Side-chain swaps in a nanobody against a nuclear transport factor 2 family protein

A leucine on one of the target's helices marks this site, lying where the nanobody's CDR2 and CDR3 loops converge, with charged residues nearby. The target is a nuclear transport factor 2 family protein from Streptomyces. All structures and binding effects here are computed rather than measured, so they may be mistaken.

Target sequence: MATADRFRAAVDNRDLAALDDLFTDDIRFYSPVKFAPFEGKPLVLGLFGVLLRTFEDFRYIGEYTGAAQTSGDGASAPSAVLLFRARAGGRDIHGIDLLHFDDDGRIKEFTVMVRPQSAVQALGEAVRSGLVADGLLPASADR

Starting nanobody: QVQLQESGGGLVQPGGSLRLSCAASGTILRIDSMGWYRQAPGKERELVASILVPRYLNYAESVEGRFTISRDNVKNTLYLQMNSLKPEDTAMYYCRDILYDSWGQGTQVTVSS

Here is the predicted structure of the unmutated complex.
Amino acid sequence: MATADRFRAAVDNRDLAALDDLFTDDIRFYSPVKFAPFEGKPLVLGLFGVLLRTFEDFRYIGEYTGAAQTSGDGASAPSAVLLFRARAGGRDIHGIDLLHFDDDGRIKEFTVMVRPQSAVQALGEAVRSGLVADGLLPASADR
Amino acid sequence: QVQLQESGGGLVQPGGSLRLSCAASGTILRIDSMGWYRQAPGKERELVASILVPRYLNYAESVEGRFTISRDNVKNTLYLQMNSLKPEDTAMYYCRDILYDSWGQGTQVTVSS
Repeated sequence: MATADRFRAAVDNRDLAALDDLFTDDIRFYSPVKFAPFEGKPLVLGLFGVLLRTFEDFRYIGEYTGAAQTSGDGASAPSAVLLFRARAGGRDIHGIDLLHFDDDGRIKEFTVMVRPQSAVQALGEAVRSGLVADGLLPASADR
Repeated sequence: QVQLQESGGGLVQPGGSLRLSCAASGTILRIDSMGWYRQAPGKERELVASILVPRYLNYAESVEGRFTISRDNVKNTLYLQMNSLKPEDTAMYYCRDILYDSWGQGTQVTVSS
């Protein structure tokens, strides 16, 4: 089963253990709200714990596959783009997940892009609040 | 969807130990990401310890080295071993299913001489 299929199944089941198997230890997660990535599997798994409960009515609606340069070192890697629709913070969301795979087929980069701007802001606030609630971000980091 | 029931709280002297249990039941058969939280009177609820996946544990700085979170997947039970208890550990302790944001009703821990 292709990694993208396994990833979608893990999301559908809120299965963080399956995501742990699919992510590289040094995974980078690029959010739609800040340029610098979240780095490392423990933090990225915690971020998915928040994301999976934050999105409502989440569904994937399409997939493209190919190869693209990574954001980290610019090397060409196998990739997939997963199109999704959801709601968060009272806003409708159009989104894409760009996945880059390593030689073993694990996800090494995960990039999320979201529209419109007001939904990006609402999602960013909801995710930050969730990270604070889960003990993954101190409340003082809100400043 | 998941029902959570805490037990094991009580009154203990400073320096003592308690072991909290959280039994999970309900129609969802997977409890993969769980945590313990506590709330002292007049304070906000705070994280004590959590398991996101079996190999990634997280502890509040105030309890690290004294408390140990663990899980028995056969019994669907989450545990919190609390050693070297201090008066500031006095609180209602809650079990949480993180992915579904479900909470138990809590068990009181009181550390007093």

Residues are numbered sequentially along each chain, not by an antibody scheme. Each step makes one swap in the working design, the best binder so far, and is judged against it.

Step 1. With valine in place of Tyr56, which way does binding move? Prediction: sharply downward. In CDR2, the tyrosine rests against the target's Lys41, Pro42 and Leu45, a helical patch suited to a broad ring. With valine, the complex cannot be modelled reliably. The short side chain probably cannot span the patch, and Tyr56 stays.

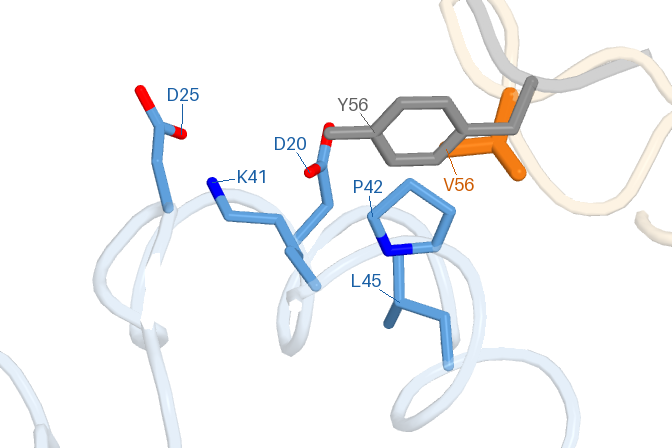
Valine (orange, the new side chain) in place of Tyr56 (gray, the old), with target residues including Lys41, Pro42 and Leu45 in blue. Each close-up shows one of several predicted models, with close polar atoms joined by dashes; a bond that most other predictions lack is treated as absent in the text.

Step 2. Is lysine in place of Arg96 an improvement? Prediction: no, a regression. This CDR3 arginine forms a salt bridge with the target's Asp134 while lying near the target's positive Arg53. Lysine loses the bridge but remains close to the like charge. Arginine's longer reach and broader charged tip seem to matter, so it is kept.

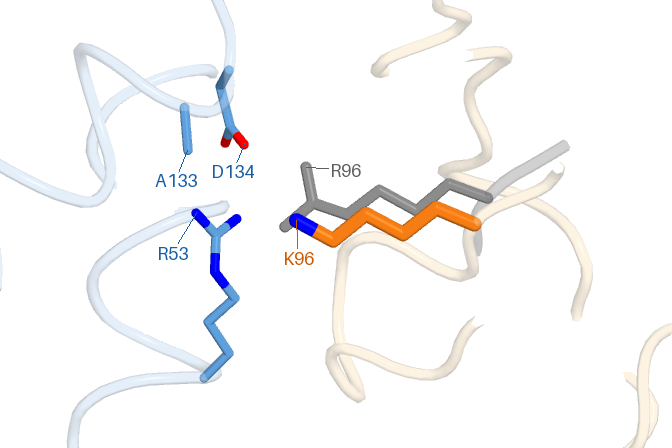
Lysine in place of Arg96, with the target's Arg53, Ala133 and Asp134.

Step 3. Is tyrosine in place of Asp101 bad news for binding? Prediction: yes, binding suffers badly. The CDR3 aspartate only grazes the target's Arg53, yet the tyrosine variant finds no dependable placement. So light a contact does not explain the loss, although the negative charge may offset nearby arginines or help shape the loop. Asp101 remains.

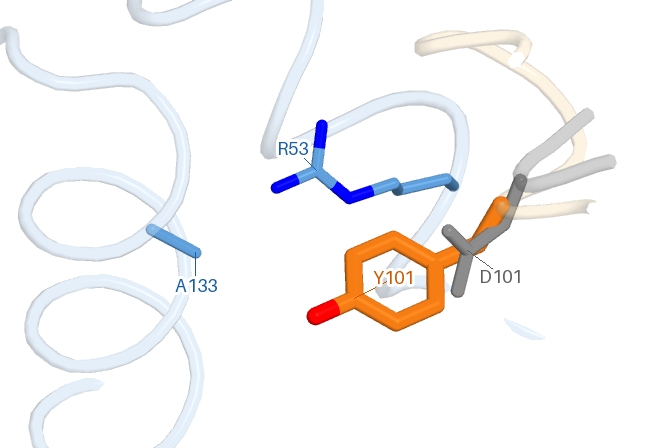
Tyrosine in place of Asp101, with the target's Arg53 and Ala133.

Step 4. Does the variant with arginine in place of Ser33 hold the target more tightly? Prediction: seemingly not; its grip loosens greatly. The small CDR1 serine just brushes the target's Leu16. With arginine, the binding arrangement becomes uncertain, perhaps because a long, charged side chain fits poorly beside that nonpolar residue. The swap is dropped.

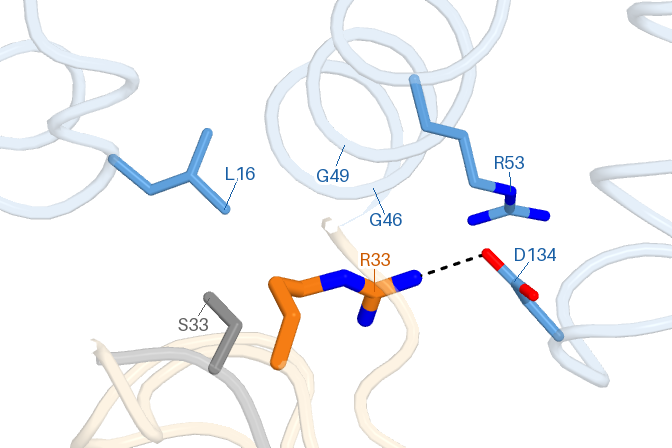
Arginine in place of Ser33, with target residues including Leu16, Arg53 and Asp134.

Step 5. Does phenylalanine in place of Leu99 impair binding? Prediction: yes, severely. This CDR3 leucine nestles against the target's Arg14, Leu16 and Gly49 and makes a backbone hydrogen bond to that arginine. Phenylalanine is also nonpolar, but it yields no trustworthy model of the complex. Its rigid ring may be too bulky for the space, and leucine stays.

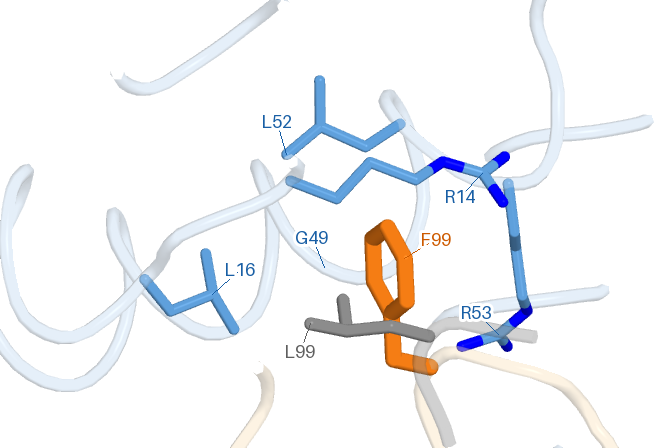
Phenylalanine in place of Leu99, with target residues including Arg14, Leu16 and Gly49.

Step 6. What happens to binding with tyrosine in place of Leu99? Prediction: it gets much weaker. Leucine's fit against the target's Arg14, Leu16 and Gly49 again gives way to an uncertain complex. Adding a hydroxyl does not rescue the ring, which supports the idea that aromatic bulk is unwelcome here. The working design is unchanged.

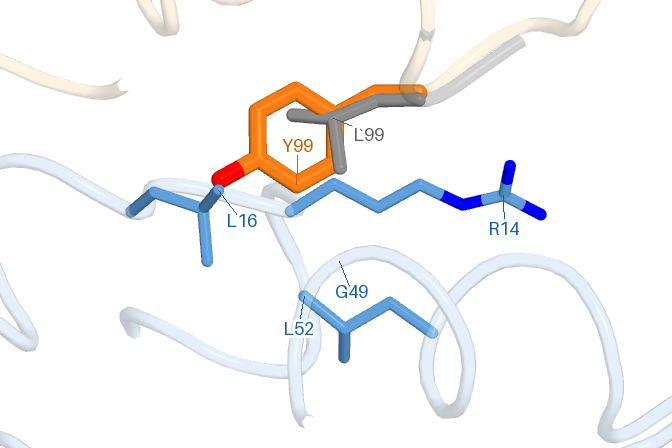
Tyrosine in place of Leu99, laid onto the earlier design's pose, with the target's Arg14, Leu16, Gly49 and Leu52.

Step 7. With isoleucine in place of Leu99, in which direction does binding shift? Prediction: neither way to any clear degree. Isoleucine still lies against the target's Arg14 and Leu16, though the backbone hydrogen bond and the contact with Gly49 disappear. A nonpolar side chain of the same size appears to be an adequate substitute. With nothing gained, leucine is retained.

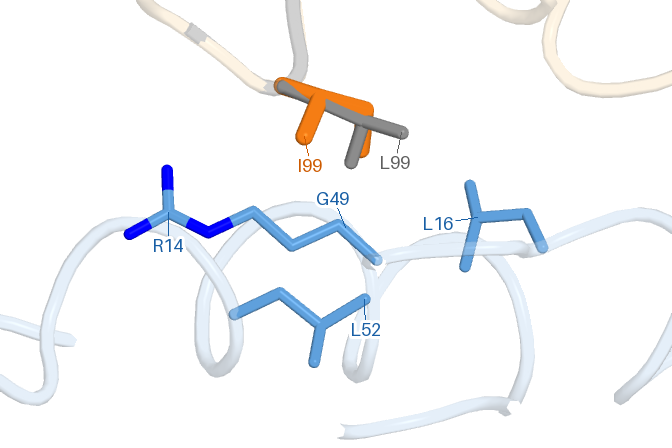
Isoleucine in place of Leu99, with the target's Arg14, Leu16, Gly49 and Leu52.

Step 8. Does threonine in place of Leu99 improve binding? Prediction: no, it is a setback. The variant cannot be placed on the target with confidence, so its contacts are unknown. Threonine is shorter and more polar than leucine and probably offers less to the nonpolar surface around the target's Leu16. It is not carried forward.

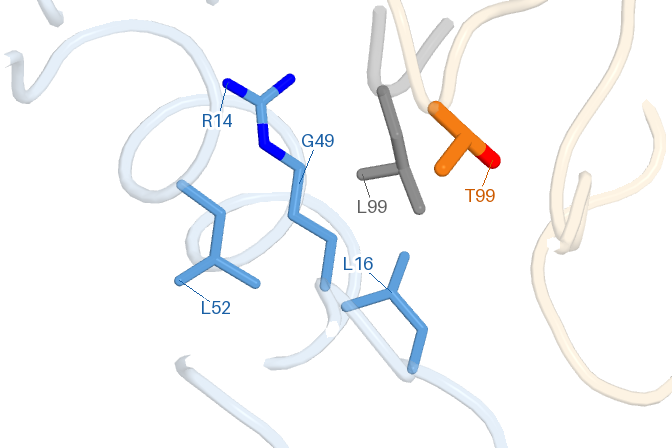
Threonine in place of Leu99, with the target's Arg14, Leu16, Gly49 and Leu52.

Step 9. Does arginine in place of Leu99 spell trouble for binding? Prediction: yes, binding suffers. The backbone hydrogen bond to the target's Arg14 survives, but the packing against Arg14, Leu16 and Gly49 is gone. Set beside isoleucine, which gives up the bond at no clear cost, this suggests that nonpolar fit matters more here than the hydrogen bond. Leu99 stays.

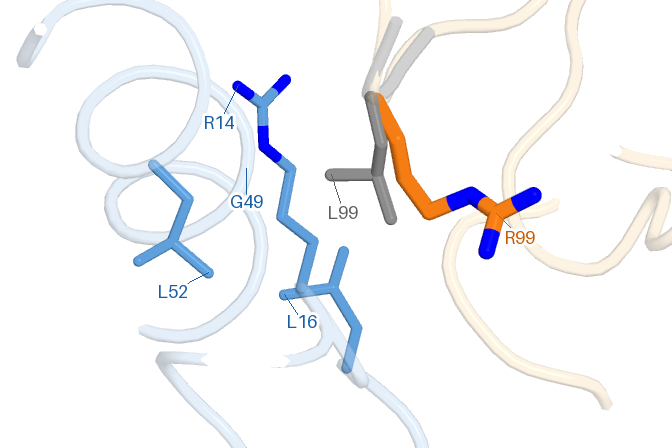
Arginine in place of Leu99, with the target's Arg14, Leu16, Gly49 and Leu52.

Step 10. Does alanine in place of Ile98 give a tighter hold on the target? Prediction: seemingly yes. The CDR3 isoleucine makes only glancing contact with the target's Arg53 and Asp134, whereas alanine forms a backbone hydrogen bond to Arg53. Trimming the side chain may let the main chain settle into a better position. The gain comes despite lost packing between the binder's Leu52 and the target's Leu16, and between the binder's Leu99 and the target's Arg14 and Gly49. Ala98 joins the working design.

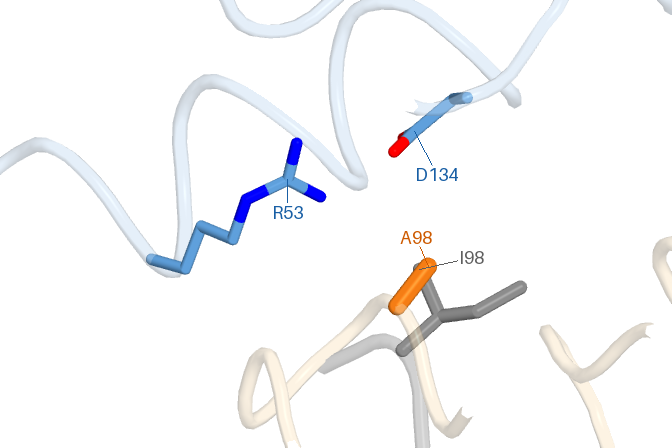
Alanine in place of Ile98, with the target's Arg53 and Asp134.

Step 11. Does phenylalanine in place of Tyr56 harm binding? Prediction: yes, binding is impaired. In the working design, tyrosine covers the target's Pro42 and Leu45. Phenylalanine keeps both and adds Lys41, while the binder's Arg30 picks up a salt bridge to the target's Asp15. These contacts do not account for the decline. The missing hydroxyl evidently contributes something, so tyrosine is kept.

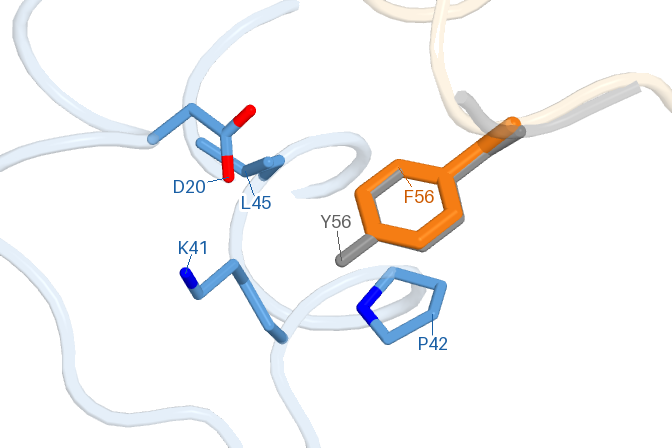
Phenylalanine in place of Tyr56, with the target's Asp20, Lys41, Pro42 and Leu45.

Step 12. What becomes of binding with valine in place of Leu99? Prediction: it gets weaker. Leucine now has its backbone hydrogen bond to the target's Arg14 and leans on Leu16. Valine preserves both and also packs against Arg14, so the contacts alone give no reason for the loss. Being smaller than leucine or isoleucine, it may fill the space less fully. The swap is set aside.

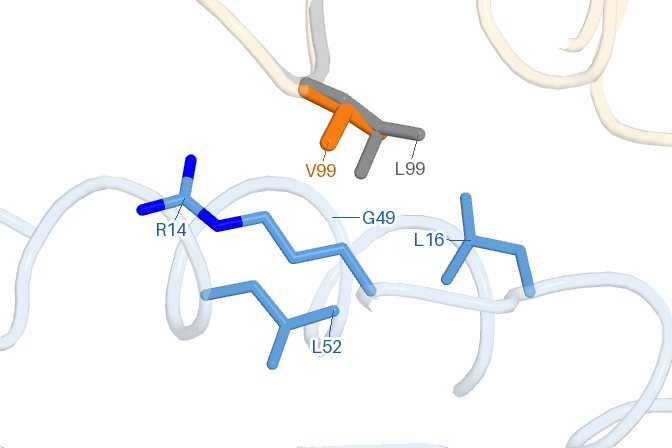
Valine in place of Leu99, with the target's Arg14, Leu16, Gly49 and Leu52.

Step 13. With serine in place of Arg96, which way does binding go? Prediction: steeply downward. Arginine still bridges to the target's Asp134, and the serine variant has no reliable position on the target. Serine removes the like charge near the target's Arg53, but it cannot form a salt bridge. As with lysine, losing that bridge is the likely cost, and Arg96 stays.

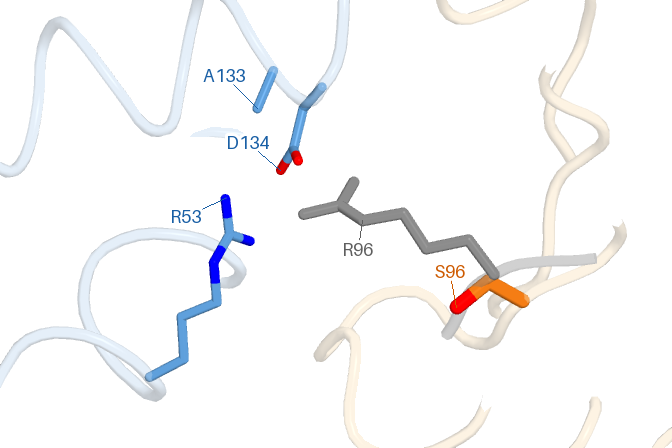
Serine in place of Arg96, with the target's Arg53, Ala133 and Asp134.

Step 14. Now that the binder carries Ala98, is threonine in place of Leu99 an improvement? Prediction: no, a regression again. Threonine keeps the backbone hydrogen bond and packs against the target's Arg14, but lets go of Leu16. The binder's Arg30 gains packing and a salt bridge with the target's Asp15, which apparently cannot make up for a smaller, more polar residue at position 99. Leucine remains.

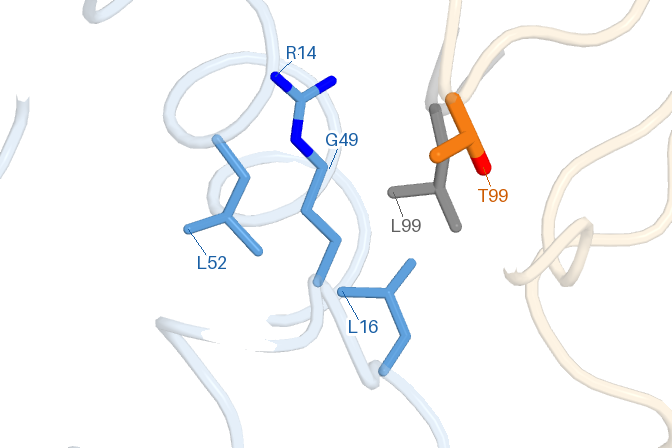
Threonine in place of Leu99, with the target's Arg14, Leu16, Gly49 and Leu52.

Step 15. Is leucine in place of Ile31 bad news for binding? Prediction: no, good news: binding rises. Neither residue at this CDR1 position stays in contact with the target, but its neighbours change. The binder's Arg30 gains packing and a salt bridge with the target's Asp15, and the binder's Asp32 settles against the target's Leu16, which the binder's Leu99 releases. The benefit is probably indirect, through a change in how CDR1 sits. Leu31 joins Ala98 in the working design.

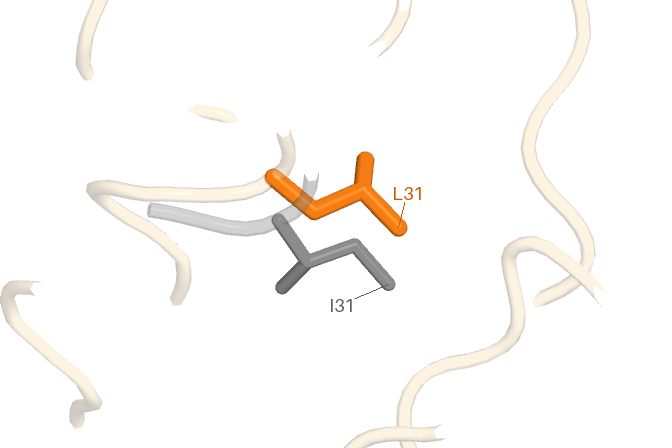
Leucine in place of Ile31, with no target residue close enough to be drawn.

Step 16. Does glycine in place of Ile28 tighten the hold on the target? Prediction: seemingly not; the grip stays similar. This CDR1 position has no lasting contact with the target before or after the swap. The binder's Leu99, which by now touches the target's Gly49 again, loses that contact without clear cost. The isoleucine side chain seems to matter little, but the working design keeps it.

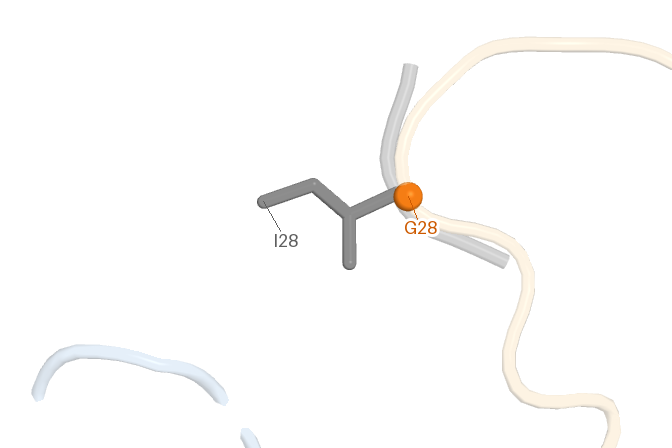
Glycine in place of Ile28, with no target residue near enough to show.

Step 17. Does asparagine in place of the binder's Leu52 impair binding? Prediction: yes, greatly. This CDR2 leucine presses against the target's Leu45 and Gly46, where glycine's lack of a side chain leaves the helix surface open. Asparagine only skims that area, and its polar amide is probably a poor match for it. Elsewhere, the binder's Val53 and Leu99 gain packing with the target's Ala17 and Leu16 respectively, and the binder's Tyr56 hydrogen-bonds to the target's Asp20. Against that, the binder's Arg55 and Leu99 lose packing with the target's Asp20 and Arg14. Leucine is kept.

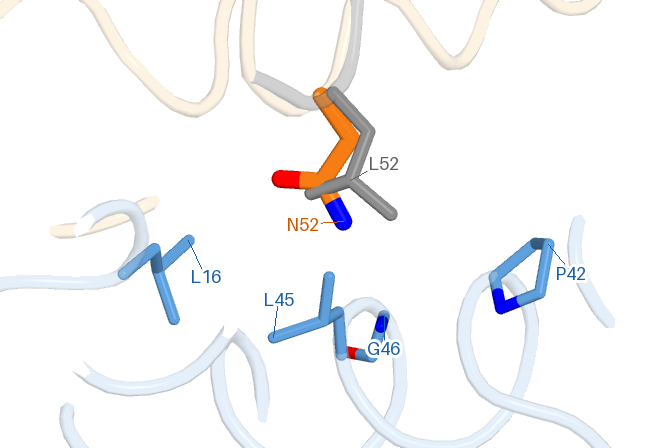
Asparagine in place of the binder's Leu52, with the target's Leu16, Pro42, Leu45 and Gly46.

The best design overall is the one from step 15, with alanine in place of Ile98 and leucine in place of Ile31. It is predicted to bind far better than the starting nanobody, and its interface is modelled with confidence.

Final nanobody: QVQLQESGGGLVQPGGSLRLSCAASGTILRLDSMGWYRQAPGKERELVASILVPRYLNYAESVEGRFTISRDNVKNTLYLQMNSLKPEDTAMYYCRDALYDSWGQGTQVTVSS

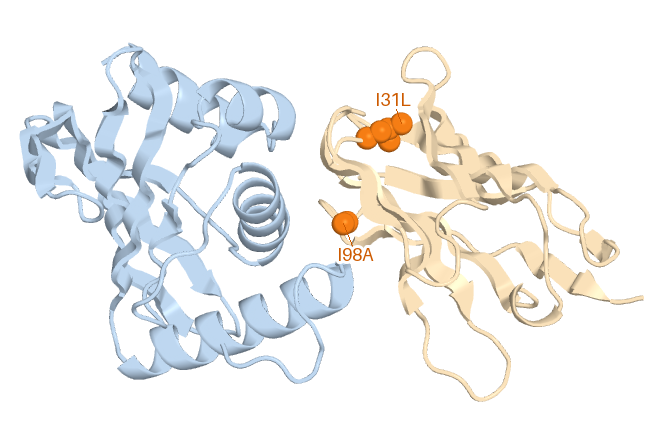
The whole final complex, with the target pale blue, the binder pale orange and the side chains that differ from the start as orange spheres.

What does this target want from a binder? The predictions favor well-fitted nonpolar contact at three binder positions. Leucine at 52 covers the target's Leu45 and Gly46. Tyrosine at 56 covers the target's Pro42 and Leu45, and does best with both ring and hydroxyl. Leucine at 99 ends up against the target's Arg14, Gly49 and Leu52, and isoleucine is its only equal among the substitutes tried.

Around these, the predictions favor arginine at binder position 96 to reach the target's Asp134, a small alanine at 98 with a backbone hydrogen bond to the target's Arg53, and leucine at 31, probably to position CDR1. The binder's Arg30 and Arg55 form modelled salt bridges with the target's Asp15 and Asp20, though no swap tests them directly.

On the same computed evidence, the binder should avoid aromatic, charged or smaller residues at 99, asparagine at 52, valine or phenylalanine at 56, and lysine or serine at 96. It should also avoid arginine at 33 and tyrosine at 101, where the original residues hardly meet the target but these bulky replacements are predicted to be very costly.